# Designing a minibinder for endoribonuclease YbeY

The target is endoribonuclease YbeY from an Armatimonadota bacterium.

Target sequence: METEVLVRNSQPEKVDTDRLVTAVKTTLRFEGFNRPAEVSILLTDDYEIQNMNRRYRGIDKPTDVLSFPQLDASLATPPGCPVALGDVIISIPTAHRQADARGQALPDEIDLLVVHGVLHLLGYDDVTDEGAEEMNRRQEEILRQLSNEREL

Starting binder sequence: DDDDDDDNSAFRIFARRMYISGILRFLQERIVELRERIEESDDDDDEDRRELRYLESIYFALFEILKKII

Folding the sequences together gives this model.
């Protein structure tokens, strides 16, 4: 049974869906998550992500990525049903600005945001300095893996 | 409610997914509890097994709805 990555692009710029799927699956594999999962990626703009941030996090500002774990991944699901890990929401305009500021291509910035978002779905947090350092280390390792795999 | 942008907006899509996911989480917990009860019983009754099949069928139906929202 396979992990399902569902992508909705709710903003006008085209994004390579296969690349998003690969980033999600590589993150899950690298983190040793072997159960079939459902992960959704929602690509949006600053306005919509700000509305979500305000409504669900109490922060009335745009952000680059939000992650919302949905089901308890430690609990079983019915046979034949993937665990719904949750949703990763990305603002493409913010990703553009961050890519420009770093001198990176937009797809590379989106990879980083997807990896970051999926690590949050798996229970990583960056609230503490220790948590942020650990999460950053994992992100860098996974992004190296993604880069290596794309080069075959 | 309001038209067009509400149906296709990222916020509305996400809000609907949050609602369905909450129901799925509740079902997940009940299914786990029921499976544990069945396993602990030497001779579980048919009502528990019927309820398990019922809850799992609802879970599958709602999971399919969750996927279609995206």

All structures and binding effects described here are computed predictions, not experimental measurements.

## Phe14Arg + Leu24Gln + Glu56Tyr

The binder substitutions Phe14Arg + Leu24Gln + Glu56Tyr are predicted to diminish binding sharply, and no reliable complex emerges. In the starting design, Phe14 on the first helix sits among the target's Met52, Tyr56, Phe68, Asp87 and Ile89, while Leu24 meets target Leu71 and Glu56 meets target Pro78. Putting polar side chains on largely greasy surfaces is a plausible cause, though the individual effects cannot be separated. The starting design remains the running best.

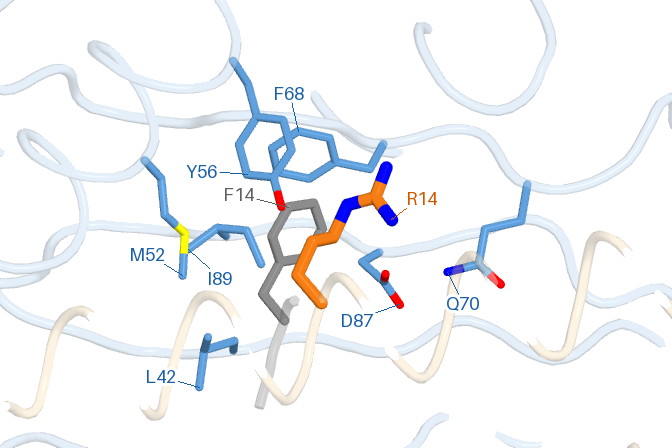
Phe14Arg near target Met52, Tyr56, Phe68 and Asp87, with the old side chain in gray, the new one in orange and target residues in blue. Dashes in these pictures mark polar contacts in a single prediction; some don't hold up in repeat predictions, and the text doesn't count them.

## Ile31Ala + Tyr59Lys

Ile31Ala + Tyr59Lys gives a large predicted loss, again without a trustworthy bound structure. Binder Ile31 only grazes target Pro78, but Tyr59, on the second helix, lies against the target's Leu71, Pro78 and Cys81. A charged lysine is probably a poor replacement for a ring on this nonpolar loop.

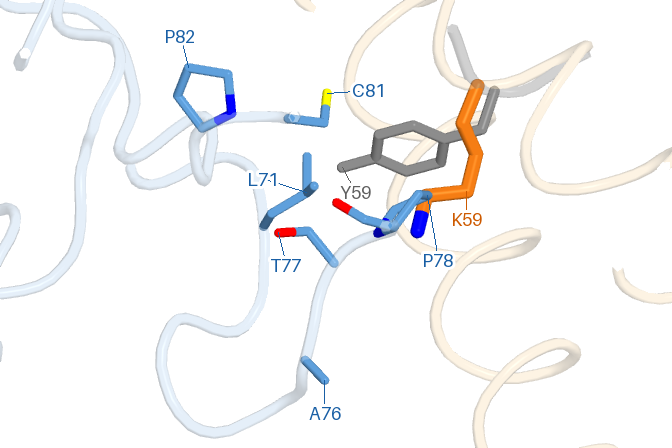
Tyr59Lys, laid onto the earlier design's pose, beside target Leu71, Pro78 and Cys81.

## Ser9Asp + Ala10Gly

Ser9Asp + Ala10Gly is predicted to be damaging. Binder Ala10 nestles against the target's Leu42, Thr44 and Glu48, whereas glycine keeps only a backbone hydrogen bond to Glu48. Asp9, like the serine before it, makes little contact. Losing alanine's methyl group may both leave a gap and loosen the start of the helix.

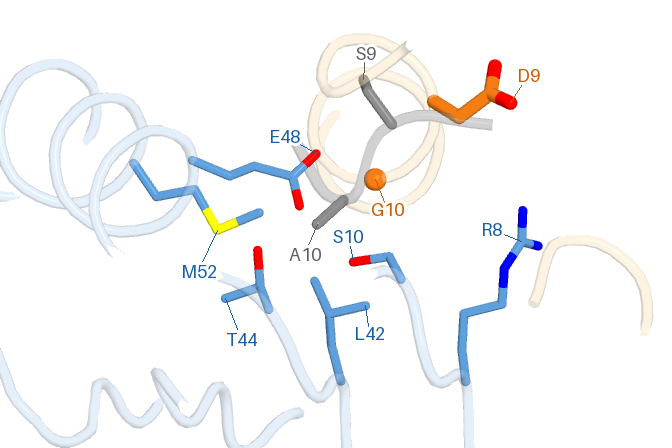
Ala10Gly and Ser9Asp with target Arg8, Leu42, Thr44 and Glu48.

## Tyr59Trp + Lys67Glu

The model predicts a loss for Tyr59Trp + Lys67Glu. The tryptophan keeps the tyrosine's contacts and also reaches target Thr77. On the same helix, Lys67 gives up its salt bridge to target Glu4, and the new glutamate lies near both Glu4 and target Glu38. Repulsion between these acids is the likelier problem.

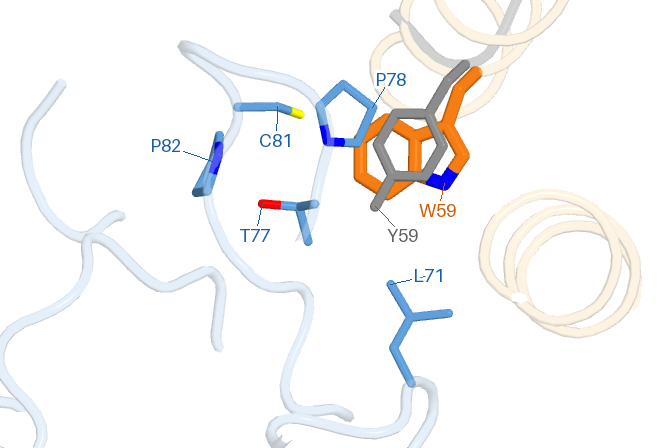
Tyr59Trp against target Leu71, Thr77, Pro78 and Cys81.

## Ile13Arg + Ile70Leu

Ile13Arg + Ile70Leu is predicted to be tolerated, with no clear change, so the starting design stays. Arg13 loses isoleucine's contact with target Leu42 and brings a positive charge close to target Arg8. At the binder's tip, Leu70 preserves the contacts with target Leu6, Arg8 and Ser40 and adds Val7. The two effects may offset each other, or both may be small.

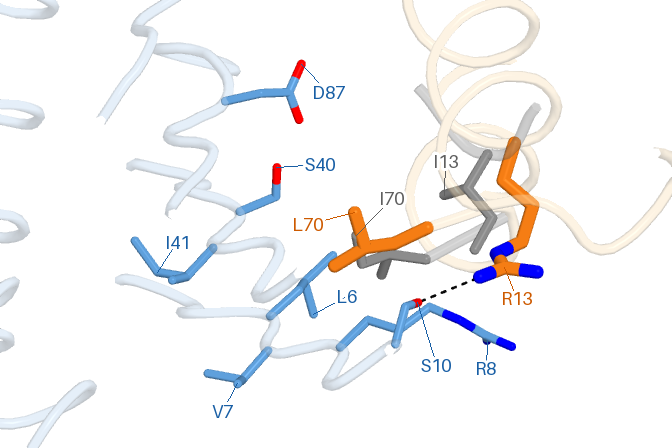
Ile70Leu and Ile13Arg around target Leu6, Val7, Arg8 and Ser40.

## Phe14Tyr + Arg25Thr

Phe14Tyr + Arg25Thr is predicted to be severely damaging. Binder position 25 makes only glancing contact with either side chain. Tyr14, however, loses the target's Tyr56 and Phe68 while picking up Leu42, which suggests that the added hydroxyl forces the ring into a less suitable position.

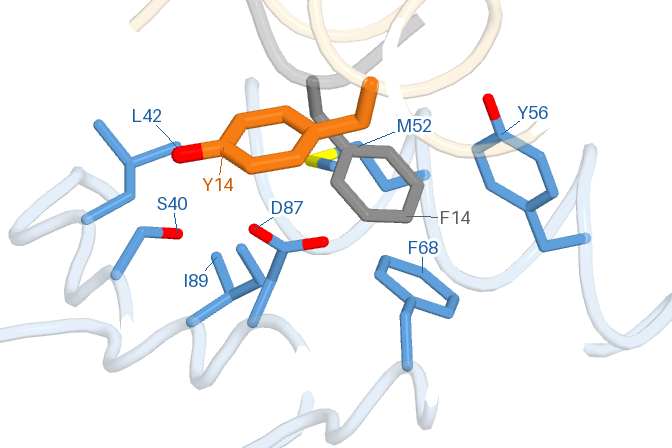
Phe14Tyr among target Leu42, Met52, Tyr56, Phe68 and Ile89.

## Phe14Leu + Lys67Leu

Phe14Leu + Lys67Leu is predicted to boost binding. Leu14 reaches the same target residues as phenylalanine, perhaps fitting more comfortably because it is smaller and more flexible. Leu67 exchanges the salt bridge to target Glu4 and the contact with Leu6 for contact with Glu38, and binder Arg25 gains a hydrogen bond to the backbone of target Gln70. Either leucine could be responsible, and both carry forward in the new running best.

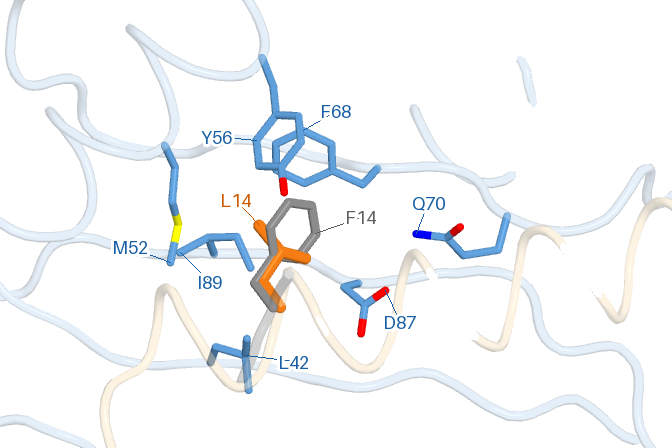
Phe14Leu among target Met52, Tyr56, Phe68, Asp87 and Ile89.

## Leu14Phe + Ile70Lys

With Leu14Phe + Ile70Lys, the predicted loss is large and the binder's placement becomes uncertain. In the running best, Ile70 rests on the target's Leu6, Arg8 and Leu42, and its backbone hydrogen-bonds to Arg8. Phe14 was compatible with a bound structure in the starting design, so suspicion falls mainly on lysine, which would bring positive charge to a greasy spot beside an arginine.

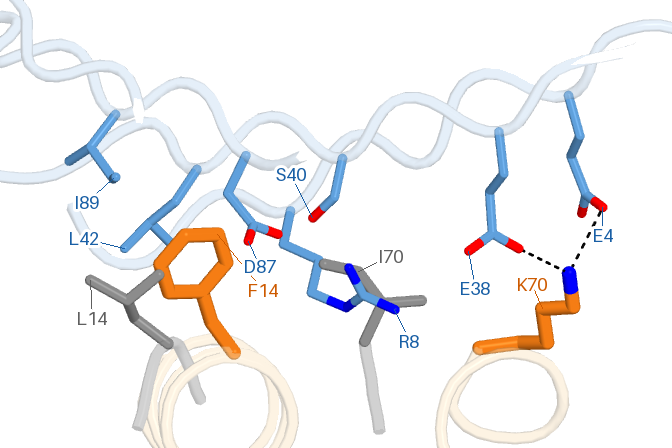
Leu14Phe and Ile70Lys with target Arg8, Ser40, Leu42 and Ile89.

## Ile31Leu + Phe60Met + Leu66Tyr

Ile31Leu + Phe60Met + Leu66Tyr is predicted to be advantageous. Leu31 settles against target Pro78, which isoleucine only brushed, and Tyr66 similarly firms up a marginal contact with target Ala84. Met60 retains phenylalanine's contacts with target Pro78 and Cys81. Fuller coverage of this nonpolar loop may explain the gain, although no single substitution can claim it. All three join the running best.

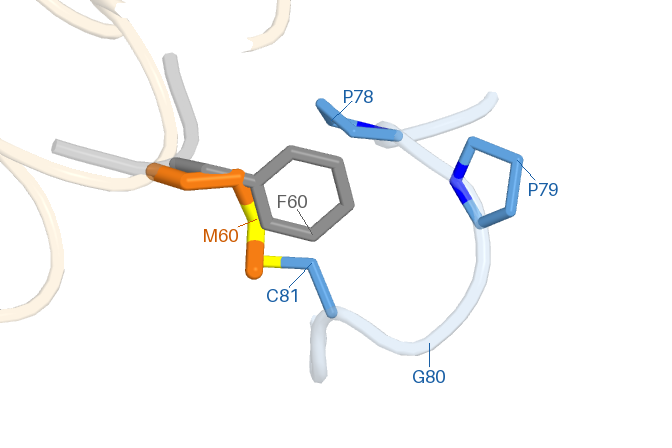
Phe60Met beside target Pro78, Pro79, Gly80 and Cys81.

## Asn8Gln + Ile13Trp

Asn8Gln + Ile13Trp produces a steep predicted loss. Asn8, in the loop before the binder's first helix, hydrogen-bonds to the target's Arg8 and Ser10. The longer glutamine loses these bonds, and its neighbours Asp7 and Ser9 lose theirs to the target too. Trp13 keeps isoleucine's partners and adds target Ser40, but its bulk could also be displacing the loop.

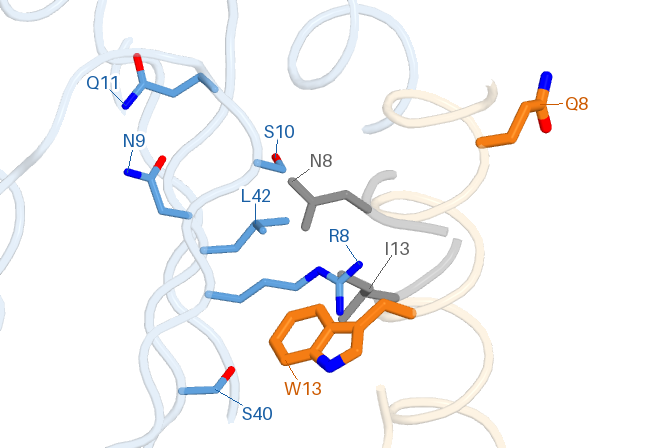
Ile13Trp and Asn8Gln near target Arg8, Ser10, Ser40 and Leu42.

## Asn8Lys + Leu14Phe

Asn8Lys + Leu14Phe is predicted to diminish binding. Lys8 holds on to a backbone hydrogen bond with target Ser10 but lacks asparagine's side-chain bonds, while Phe14 misses leucine's contact with target Met52. The result fits a preference for both asparagine and leucine, without showing which matters more.

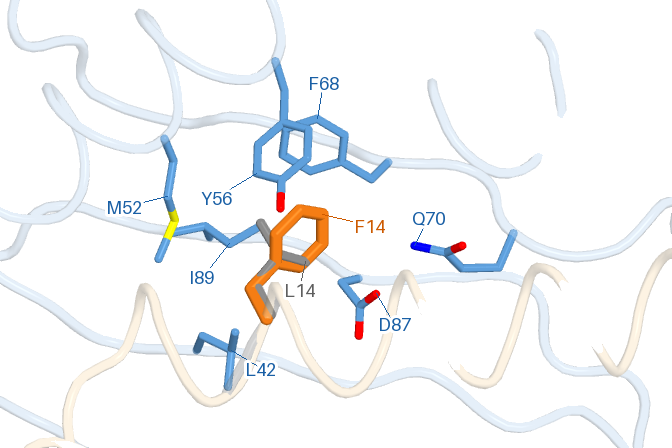
Leu14Phe with target Met52, Tyr56, Phe68 and Asp87.

## Met18Ala + Leu24Met

For Met18Ala + Leu24Met, the prediction is a loss. Met24 meets target Leu71 just as leucine does. Met18, one helical turn from binder Leu14, covers the target's Tyr56 and Phe68, and alanine is too short to reach them. Uncovering those rings is the more likely cost.

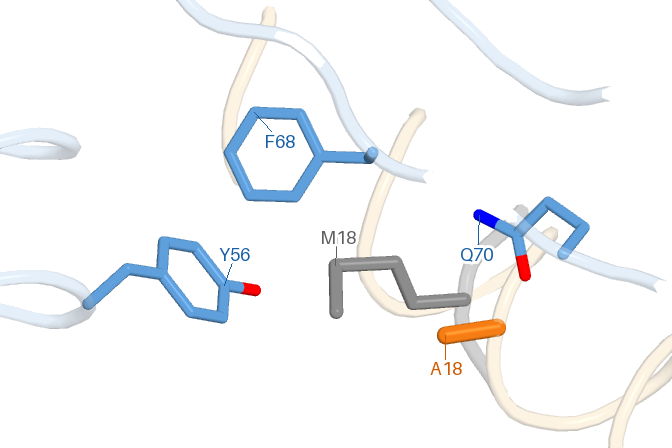
Met18Ala near target Tyr56, Phe68 and Gln70.

## Asp7Pro + Arg17Lys + Arg25Gln

Asp7Pro + Arg17Lys + Arg25Gln is predicted to be damaging. Lys17 reproduces arginine's salt bridges to target Glu38 and Asp87 and its hydrogen bond to Ser40. Pro7 loses the backbone hydrogen bond to target Arg8, and Gln25 keeps target Leu71 but loses Gln70. The contacts point to positions 7 and 25, though they do not prove that lysine is harmless.

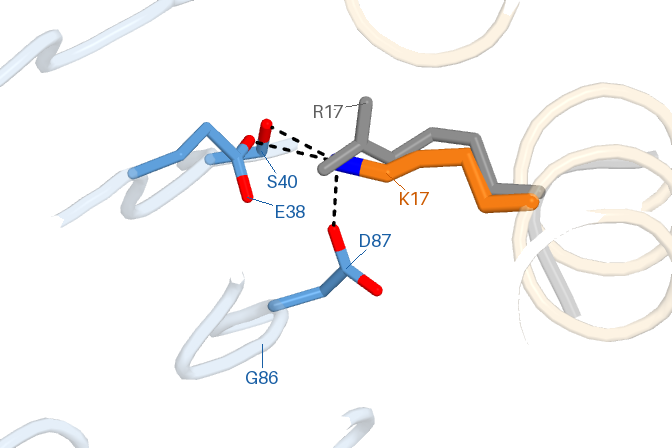
Arg17Lys with target Glu38, Ser40 and Asp87.

## Ala10Phe + Leu14Ile

Ala10Phe + Leu14Ile leaves predicted binding about the same, and the running best stands. Phe10 spreads well beyond alanine's contact with target Thr44, reaching Leu42, Glu48 and Met52 among others. Ile14 keeps leucine's partners and adds target Leu42 and Ile89. Meanwhile, binder Asp7 and Asn8 lose backbone hydrogen bonds to the target, which may cancel the benefit of the extra packing.

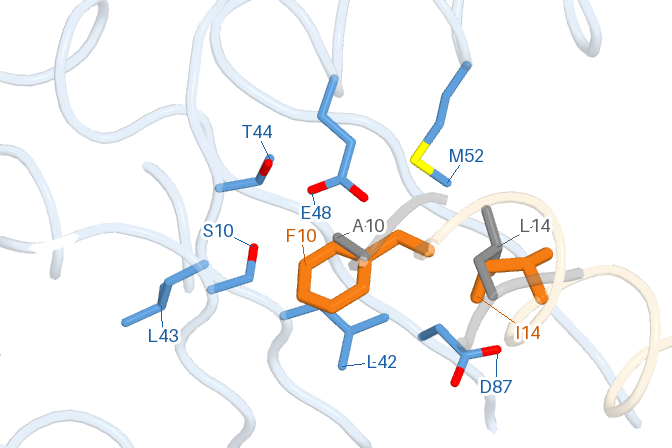
Leu14Ile and Ala10Phe among target Leu42, Thr44, Glu48 and Met52.

## Ala15Ser + Tyr59Pro

Ala15Ser + Tyr59Pro is predicted to diminish binding greatly, leaving no dependable model of the complex. Binder Ala15 only skims target Tyr56, whereas Tyr59 now lies along the target's Thr77, Pro78 and Cys81. Proline removes that aromatic surface and cannot donate the backbone hydrogen bond a helix needs, making it the likelier cause.

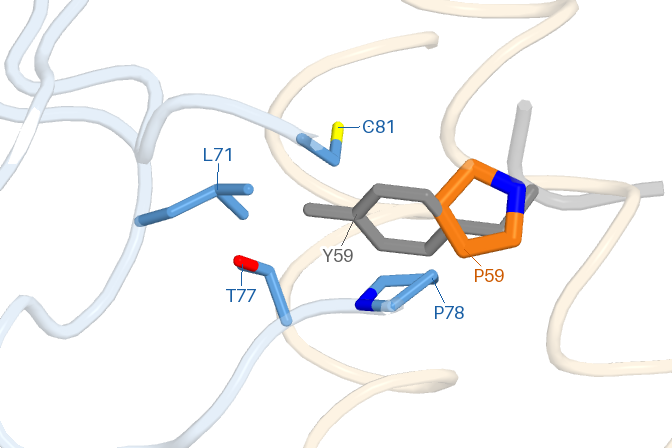
Tyr59Pro, laid onto the earlier design's pose, near target Thr77, Pro78 and Cys81.

## Leu14Tyr + Gln28Ile + Phe63Met

A large predicted loss follows Leu14Tyr + Gln28Ile + Phe63Met. Tyr14 again fails to engage the target's Tyr56 and Phe68. Ile28 still touches target Leu75, but its side chain cannot make glutamine's hydrogen bonds to the backbone of Asp72 and Leu75. Met63 shifts from target Cys81 and Pro82 to Glu38 and Ala84. Any of these could contribute.

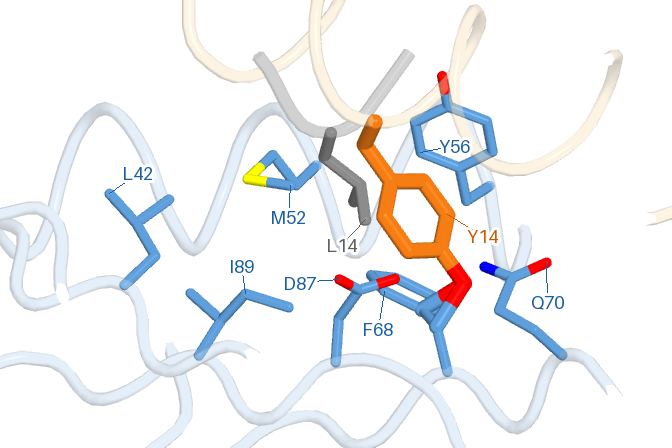
Leu14Tyr with target Met52, Tyr56, Phe68 and Asp87.

## Phe11Arg + Phe63Met

Phe11Arg + Phe63Met is predicted to diminish binding. Arg11 forms a salt bridge with target Glu48 and keeps Asn51 and Met52, but loses phenylalanine's contact with Arg55. This time Met63 stays against target Cys81 and Pro82. The new salt bridge apparently does not make up for replacing the two aromatic rings.

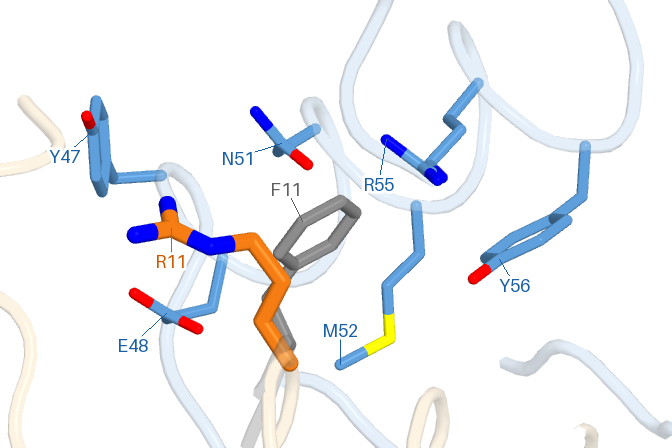
Phe11Arg beside target Glu48, Asn51, Met52 and Arg55.

## Leu14Met + Ala15Gly + Leu31Val

Leu14Met + Ala15Gly + Leu31Val is predicted to be tolerated, without an evident gain. Met14 trades target Tyr56 for Leu42 and Ile89, Gly15 stays at the fringe, and Val31 lets go of target Pro78. Position 14 seems to accept a range of aliphatic side chains, and the Leu31 contact appears dispensable in this combination. The running best is unchanged.

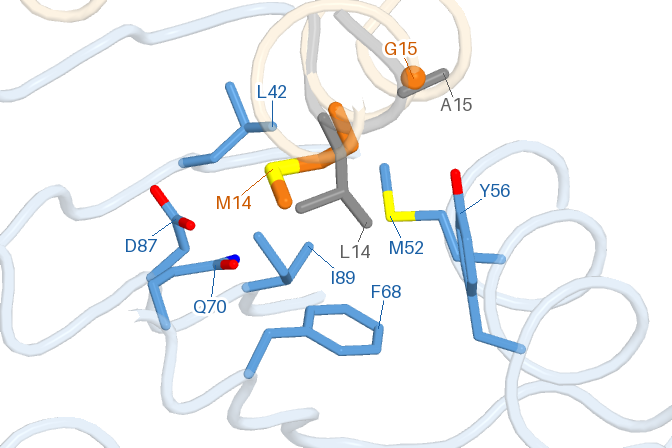
Leu14Met and Ala15Gly near target Leu42, Met52, Tyr56 and Ile89.

## The final design

The best design overall carries Phe14Leu + Ile31Leu + Phe60Met + Leu66Tyr + Lys67Leu. It is predicted to bind much better than the starting design, with a confidently modelled interface.

Final binder sequence: DDDDDDDNSAFRILARRMYISGILRFLQERLVELRERIEESDDDDDEDRRELRYLESIYMALFEIYLKII

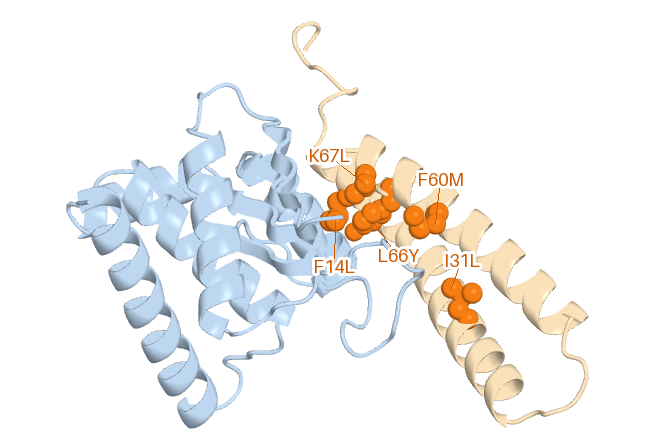
The whole final complex, with the target in pale blue, the binder in pale orange and side chains that differ from the start as orange spheres.

## What YbeY wants from a binder

Every design changes several residues at once, so these preferences are inferences. Along the binder's first helix, the predictions favor nonpolar coverage of the target's Met52, Tyr56 and Phe68. That means an aliphatic side chain at position 14, with leucine in the best design and isoleucine or methionine apparently tolerated, flanked by Phe11 and Met18. Tyrosine or arginine at 14 appears only in designs with large predicted losses.

The predictions also favor keeping the binder's polar anchors: Asn8 for target Arg8 and Ser10, a positive charge at 17 for target Glu38 and Asp87, and Arg25 and Gln28 for the backbone of the target loop that begins at Gln70.

The target stretch from Pro78 to Ala84 appears to suit hydrophobic partners, with an aromatic at binder position 59 supported by Met60, Phe63 and Tyr66. Toward the binder's end, the predictions favor leucine at 67 and isoleucine or leucine at 70.

The substitutions to avoid, on this evidence, are lysine or proline at 59, glutamate at 67, lysine at 70, and those that strip away the side chain at 10 or 18. Extra contacts or a new salt bridge do not guarantee a predicted gain, particularly when the binder's N-terminal loop loses hydrogen bonds along the way.